# Mutating a nanobody against a MazG domain

The target is the NTP pyrophosphohydrolase MazG putative catalytic core domain-containing protein from Pseudomonadota, possibly just one domain of it.

Target sequence: MTDPKFIELIEAATKEAEKAMLKFPQPNYVLLKIAEEAGEVVKEGVHCSEGRGDYKNLKTEITQVIAMLYRLHQEGDQTIGLEPIKNF

Starting nanobody, numbered sequentially like the target: EVQLVESGGGLVQAGGSLRLSCAASGFTEDYYTMYWYRQAPGKEREWVAAILSRGLIFYADSVKGRFTISRDNSKNTVYLQMNSLKPEDTAVYYCNVRLLDDDGEWYSYWGQGTQVTVSS

The predicted pose of the binder on its target:
């Protein structure tokens, strides 16, 4: 079933990616940031499952992972010579 | 003030076509999504189509291949081309904008709706 909540997530991630690209221009460790944000998703997810997290924070971290994946697609990662994925 | 004005509804025979328009005004946010929803008598409002700020488009499964959403970027106007209409498409069709502000907060505004009636 198509889900408008997923659509909202994509719009928010697009905004966060574009903000990051302006504020922290290349070269930037985009690939490493993806790993960092994925770690934050895991951390907050565990906290939520233990009853001591905040699902709003978990949603924020999910949005950030998607944003950094979008950024990798648009710009690549110049710290390691990875070209924009959109070019392929 | 945010205003959404729908037009283009009407009565059409099954297999026919209609084109809905939604003129949106009164907001400056750069990140927003335009939606079409519909509500048939006795049913809950259901999502039909969306177009995101950067042009990405999604459709509900029930309308894929028959309906096309599009946008005139210069006018903040969104269209819904409805082809191969069925009696099941009979509903009030609503335009909805969801604005995303700089603090990450969502704001939702609705139009008044336009009736689409598909006769068999």
């Amino acid at each position: 079933m198509t889900d408008p909540k997923f659509i909202e997530l994509i719009e928010a991630a697009t905004k966060e990616a574009e903000k990051a690209m302006l504020k922290f221009p290349q070269p930037n460790y985009v690939l490493l940031k993806i790993a960092e944000e994925a770690g934050e998703v895991v951390k907050e997810g565990v906290h939520c499952s233990e009853g001591r997290g905040d699902y709003k924070n978990l949603k924020t971290e999910i949005t950030q992972v998607i944003a950094m994946l979008y950024r990798l697609h648009q710009e690549g990662d110049q710290t390691i010579g990875l070209e924009p994925i959109k070019n392929f | 003030e945010v205003q959404l004005v729908e037009s283009g509804g009407g009565l059409v025979q099954a297999g026919g076509s209609l084109r809905l328009s939604c003129a949106a005004s009164g907001f400056t946010e750069d990140y927003y999504t335009m939606y079409w929803y519909r509500q048939a008598p006795g049913k809950e409002r259901e999502w039909v189509a969306a177009i995101l700020s950067r042009g990405l488009i999604f459709y509900a499964d029930s309308v894929k291949g028959r309906f096309t959403i599009s946008r005139d970027n210069s006018k903040n106007t969104v269209y819904l081309q409805m082809n191969s209409l069925k009696p099941e498409d009979t509903a009030v069709y609503y335009c909805n904008v969801r604005l995303l502000d700089d603090d990450g907060e969502w704001y939702s505004y609705w139009g008044q709706g336009t009736q689409v009636t598909v006769s068999s």

All structures and changes in binding described here were predicted by computation, not measured.

## Step 1: Tyr31Trp + Trp106Phe

Mutating the nanobody's CDR1 and CDR3 together strengthened predicted binding. Tyr31 had rested against target Lys15 and Glu18, hydrogen bonding to the latter. Tryptophan gave up that bond but extended across Glu11 and Thr14, its broad ring plausibly suiting the carbon-rich stems of these polar residues. Phe106 kept the old contacts with target Glu8 and Glu11 and added Ala12.

Target Glu11 also exchanged a hydrogen bond with Thr33 for one with the Tyr32 backbone, and gained contact with Leu100. Neither mutation can be credited alone, and both entered the working design.

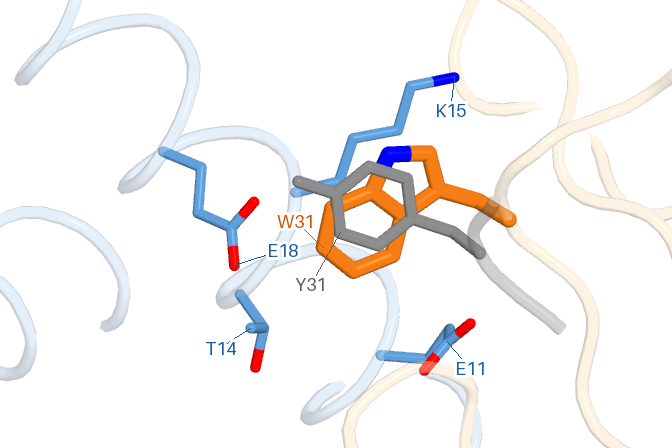
Tyr31Trp beside target Glu11, Thr14, Lys15 and Glu18, with the old side chain in gray, the new one in orange and target residues in blue. Only one of the repeated predictions is pictured each time, with dashes for its possible hydrogen bonds; the discussion ignores those that don't recur across predictions.

## Step 2: Tyr32Asp

Aspartate at this CDR1 position made predicted binding much weaker. Tyr32 had hydrogen bonded to target Glu11 through its backbone, but the variant could not be placed reliably. A negative charge near that glutamate may have been repelled, or the loop may have needed the ring for support. Tyrosine stayed.

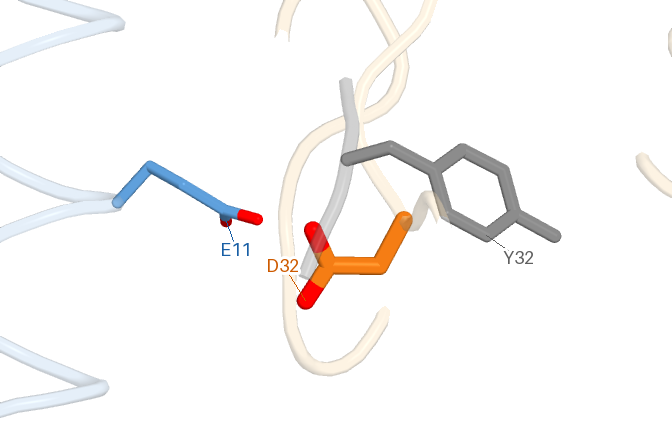
Tyr32Asp near target Glu11, with the variant overlaid on the working design's pose.

## Step 3: Phe106Tyr

Predicted binding weakened when this CDR3 ring acquired a hydroxyl. Tyr106 still touched target Glu8 and hydrogen bonded to its backbone, but lost phenylalanine's contacts with Glu11 and Ala12. The new bond may not have repaid the cost of taking a polar group out of water, and Phe106 was retained.

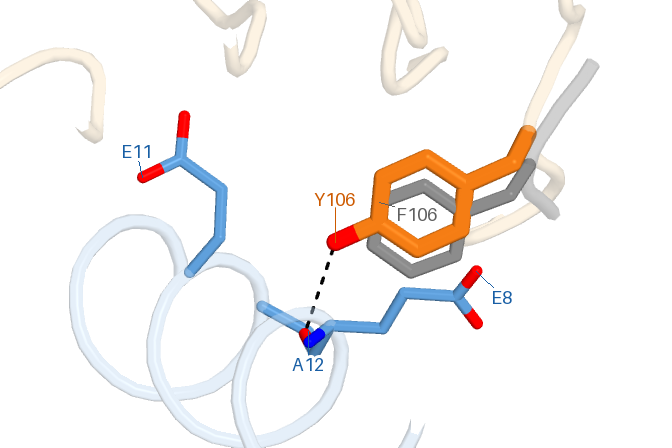
Phe106Tyr with target Glu8, Glu11 and Ala12.

## Step 4: Tyr32Glu

Glutamate in place of CDR1's Tyr32 left predicted binding far weaker. No dependable pose emerged to compare with the original backbone bond to target Glu11. Both acids had now fared alike, consistent with either charge repulsion or a need for the ring, and the mutation was dropped.

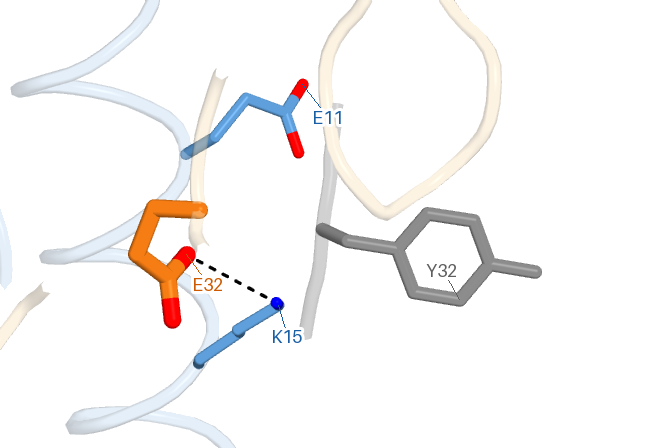
Tyr32Glu near target Glu11 and Lys15.

## Step 5: Tyr35His + Ser53Val

This pair, in CDR1 and CDR2 respectively, gave weaker predicted binding. His35 traded tyrosine's packing against target Pro4 and Ile7 for a hydrogen bond to Glu8. Val53 preserved the backbone bond to target Glu11 but, lacking a hydroxyl, lost the side-chain bond.

The pose shifted too. Nanobody Thr33 engaged target Glu8, Trp31 left Thr14 and Glu18 for Ala12, and Tyr32 lost its bond to Glu11. The new contacts apparently did not compensate, though the cost cannot be divided between the mutations. Neither was kept.

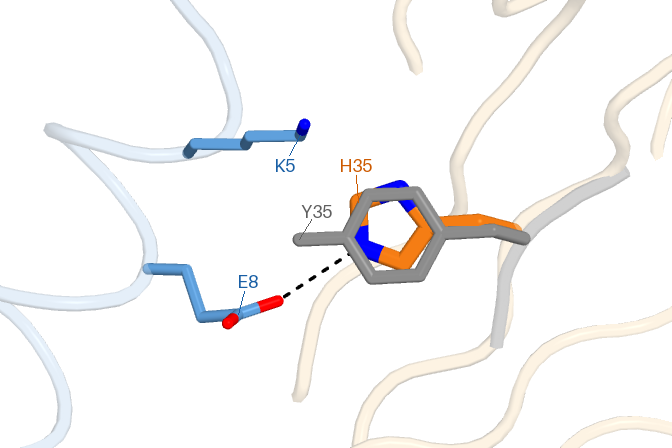
Tyr35His with target Lys5 and Glu8, the earlier nanobody superimposed on the new pose.

## Step 6: Phe106Ile

With isoleucine at this CDR3 site, predicted binding was essentially unchanged. Ile106 touched only target Glu8, giving up Glu11 and Ala12. Tyrosine had lost those same contacts and done worse, which suggests that being nonpolar mattered more here than reach. The working design kept Phe106.

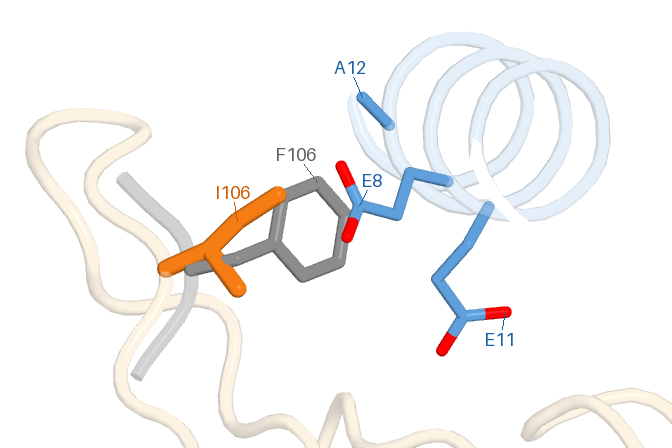
Phe106Ile beside target Glu8, Glu11 and Ala12.

## Step 7: Leu100Val

Shortening this CDR3 side chain weakened predicted binding sharply. Leucine had lain against target Glu11, Ala12 and Lys15, whereas valine offered only a backbone hydrogen bond to Lys15. Glu11 also lost its contacts with nanobody Tyr32 and Phe106, while regaining the Thr33 bond. Valine was probably too short to cover this stretch of helix, and Leu100 remained.

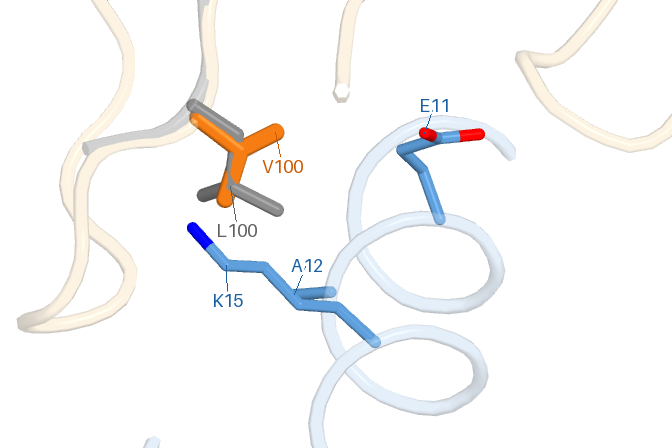
Leu100Val with target Glu11, Ala12 and Lys15.

## Step 8: Tyr32Glu + Leu100Ile

Predicted binding was much weaker for this CDR1 and CDR3 combination. Without a credible pose, the fate of Tyr32's bond to target Glu11 and Leu100's packing along the helix could not be followed. Tyr32Glu had been very costly by itself, so the result said little about isoleucine. Both were discarded.

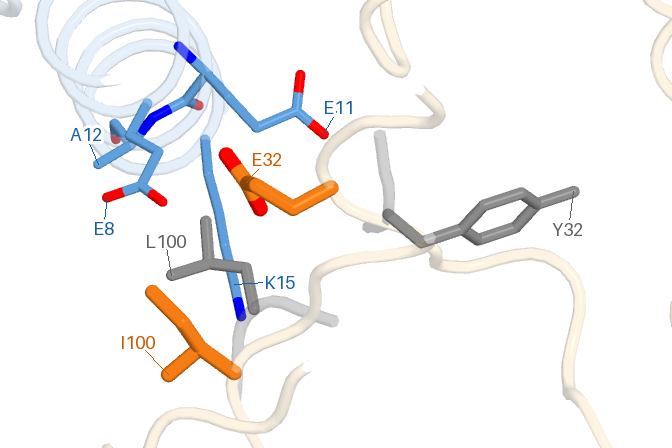
Leu100Ile + Tyr32Glu overlaid on the working design's pose, with target Glu8, Glu11, Ala12 and Lys15.

## Step 9: Leu100Phe

An aromatic ring at CDR3 position 100 produced far weaker predicted binding. Phe100 still met target Ala12 and Lys15 and added a backbone bond to Lys15, but no longer touched Glu11. As with valine, nanobody Tyr32 and Phe106 lost Glu11 too. Since smaller and larger hydrophobic residues both fared badly, leucine's particular shape seemed to matter, and it stayed.

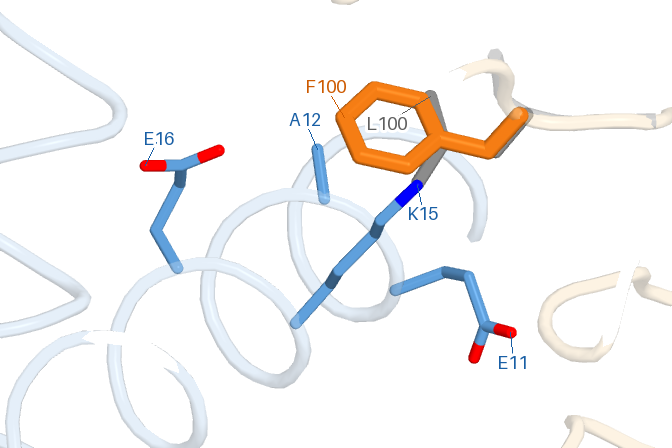
Leu100Phe among target Glu11, Ala12, Lys15 and Glu16.

## Step 10: Leu56Ala

Trimming this CDR2 residue made no appreciable difference to predicted binding. Leucine had only grazed target Ile10, and alanine made no lasting contact. A side chain so peripheral presumably had little to lose. The working design was left as it was.

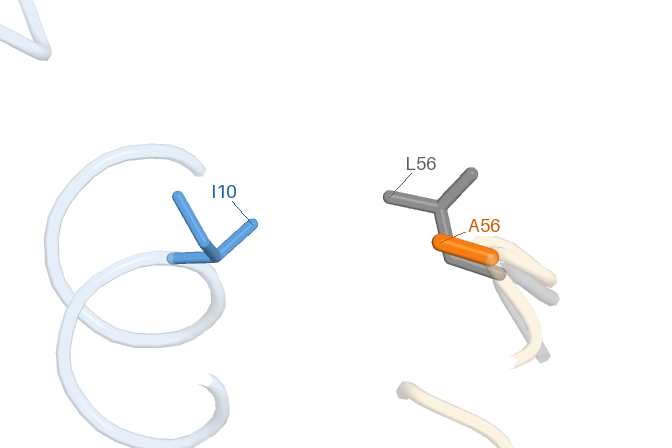
Leu56Ala near target Ile10.

## Step 11: Ala50Asn + Leu52Phe

These CDR2 mutations together made predicted binding much weaker. Ala50 had sat against target Ile7, while asparagine merely brushed Pro4. Phe52 retained leucine's contacts with target Ile7 and Glu11 but swapped Ile10 for Glu8.

Nearby, nanobody Tyr35 left Ile7 and bonded to Glu8, framework Trp47 lost target Thr2, and Tyr32 lost its Glu11 bond. Extra bulk, extra polarity or both may have spoiled the hydrophobic fit around Ile7. The pair was set aside.

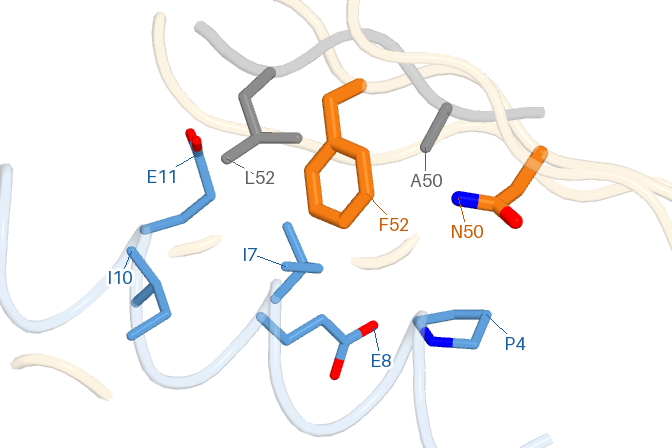
Leu52Phe + Ala50Asn with target Pro4, Ile7, Glu8, Ile10 and Glu11.

## Step 12: Tyr35Leu

Leucine at this CDR1 position gave stronger predicted binding. Tyrosine had pressed against target Pro4 and Ile7, yet leucine only skimmed Pro4. The hydrogen bond to target Glu11 passed from the Tyr32 backbone back to Thr33. These contacts do not readily explain the gain, although a smaller nonpolar residue may have eased crowding. Leu35 joined the working design.

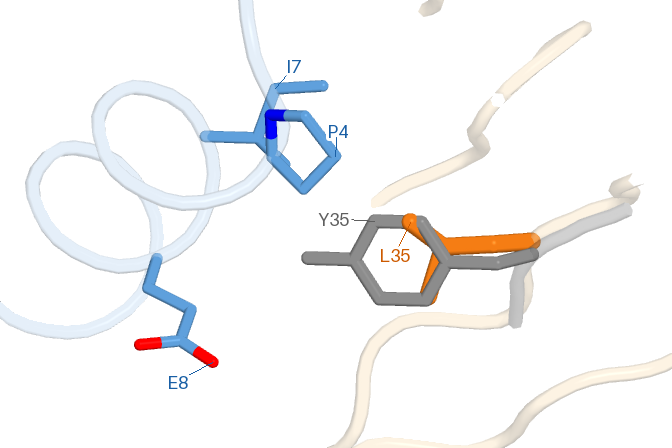
Tyr35Leu beside target Pro4, Ile7 and Glu8.

## Step 13: Leu52Asn + Leu100Ile

Replacing these leucines in CDR2 and CDR3 greatly weakened predicted binding. Leu52 had covered target Ile7, Ile10 and Glu11, and Leu100 had covered Glu11, Ala12 and Lys15, but the variant had no trustworthy pose. Polar asparagine would be expected to suit the target's isoleucines poorly, and Ile100 branches closer to the backbone than leucine does. Either could have been responsible, and both leucines were kept.

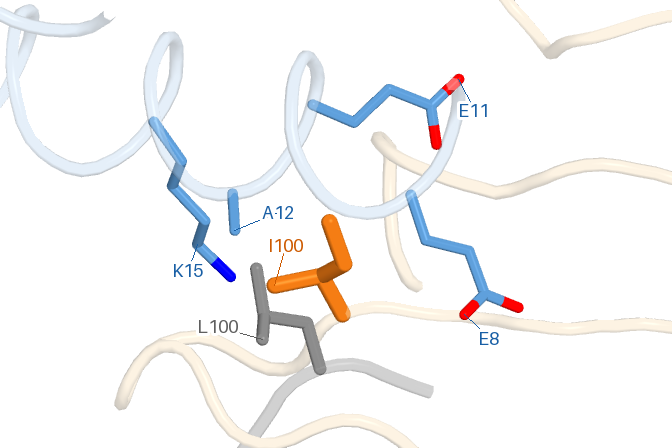
Leu100Ile near target Glu8, Glu11, Ala12 and Lys15.

## Step 14: Arg54Tyr + Phe106Lys

Predicted binding became far weaker with this CDR2 and CDR3 pair. Arg54 had lain against target Glu18 and formed a salt bridge with it, which neutral tyrosine cannot do. Lysine introduced a charge where Phe106 had lined target Glu8, Glu11 and Ala12, a site that seemed to prefer nonpolar residues despite its acids. The complex could not be modelled with confidence, nor the two effects separated. Neither mutation was adopted.

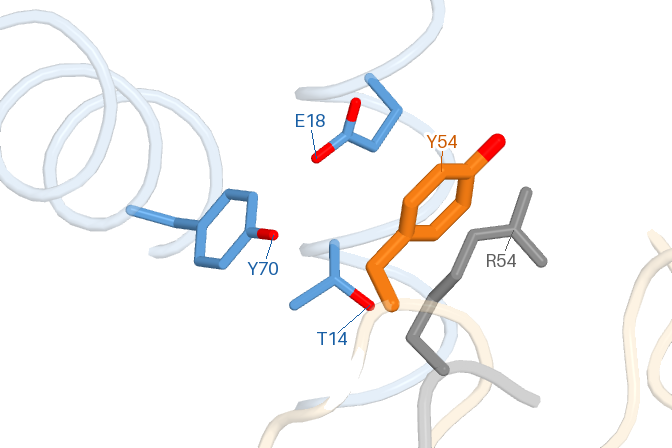
Arg54Tyr with target Thr14, Glu18 and Tyr70.

## Step 15: Ser53Phe

Phenylalanine at this CDR2 position resulted in much weaker predicted binding. Serine had held target Glu11 through both backbone and side chain, and the variant found no convincing pose. Like valine in step 5, phenylalanine lacks the hydroxyl, and its bulk may also have obstructed the helix. Ser53 was retained.

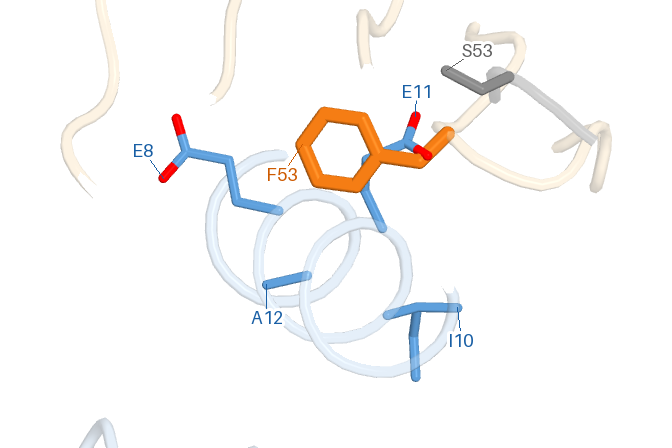
Ser53Phe overlaid on the working design's pose, near target Glu8, Ile10, Glu11 and Ala12.

## Step 16: Trp31Tyr + Phe58Val

Reverting position 31 in CDR1 while shrinking position 58 in CDR2 left predicted binding far weaker. Trp31 had spanned target Thr14, Lys15 and Glu18, and Phe58 had met Thr2 and Ile7. The variant's placement was too uncertain to read. Tyr31 had been compatible with a pose in the starting design, hinting that Val58 or the combination was the difficulty, but this was not isolated. Both were dropped.

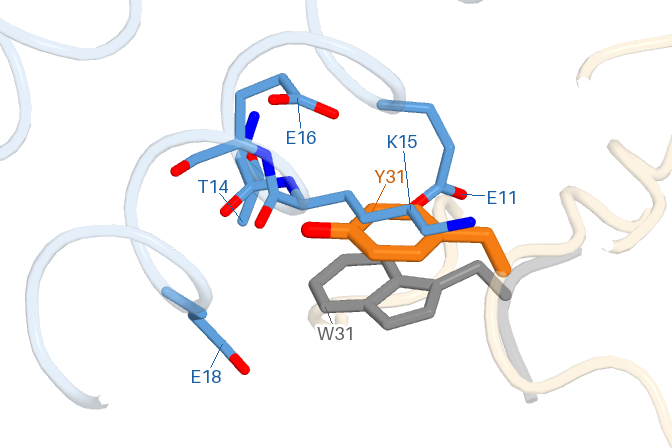
Trp31Tyr overlaid on the working design's pose, with target Glu11, Thr14, Lys15, Glu16 and Glu18.

## The final design

The best design came from step 12 and carried Tyr31Trp + Tyr35Leu + Trp106Phe. Its predicted binding was stronger than the starting nanobody's, and its interface was modelled with moderate confidence.

Final sequence: EVQLVESGGGLVQAGGSLRLSCAASGFTEDWYTMLWYRQAPGKEREWVAAILSRGLIFYADSVKGRFTISRDNSKNTVYLQMNSLKPEDTAVYYCNVRLLDDDGEFYSYWGQGTQVTVSS

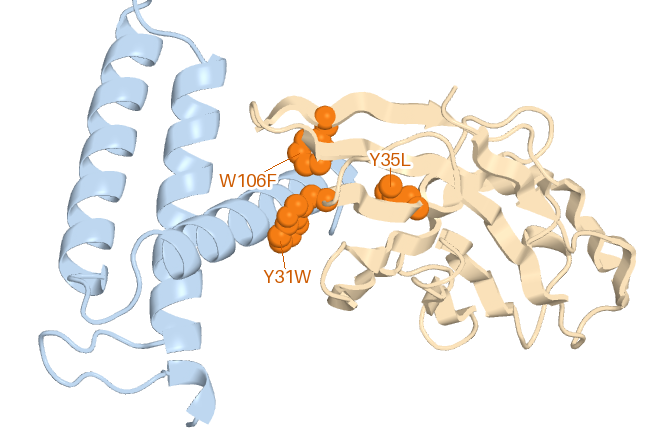
The whole final complex, with the target in pale blue, the nanobody in pale orange and side chains that differ from the start as orange spheres.

## What this target wants from a binder

The predictions favored close nonpolar packing along the target helix from Pro4 to Glu18. Nanobody Trp47, Ala50, Leu52 and Phe58 surrounded target Ile7, while Trp31 covered Thr14, Lys15 and Glu18. Position 100 preferred leucine to valine or phenylalanine, and position 106 accepted phenylalanine or isoleucine. Leucine outdid tyrosine at 35, while 56 tolerated trimming.

The favored design also supplied partners for the target's charges. Thr33 and Ser53 hydrogen bonded to target Glu11, and Arg98, Arg54 and Asp102 formed salt bridges with Glu8, Glu18 and Lys15 respectively. The Asp101 backbone also bonded to Lys15. Of these nanobody residues, only Ser53 was mutated alone, so the importance of the others is inferred mainly from the structure.

The predictions argued against acids at nanobody position 32, a bulky nonpolar residue at 53 and polar groups at 106. Paired mutations suggested, less firmly, leaving the residues around target Ile7 and the Arg54 salt bridge intact. A new hydrogen bond was no guarantee of stronger predicted binding, especially when it came at the expense of packing.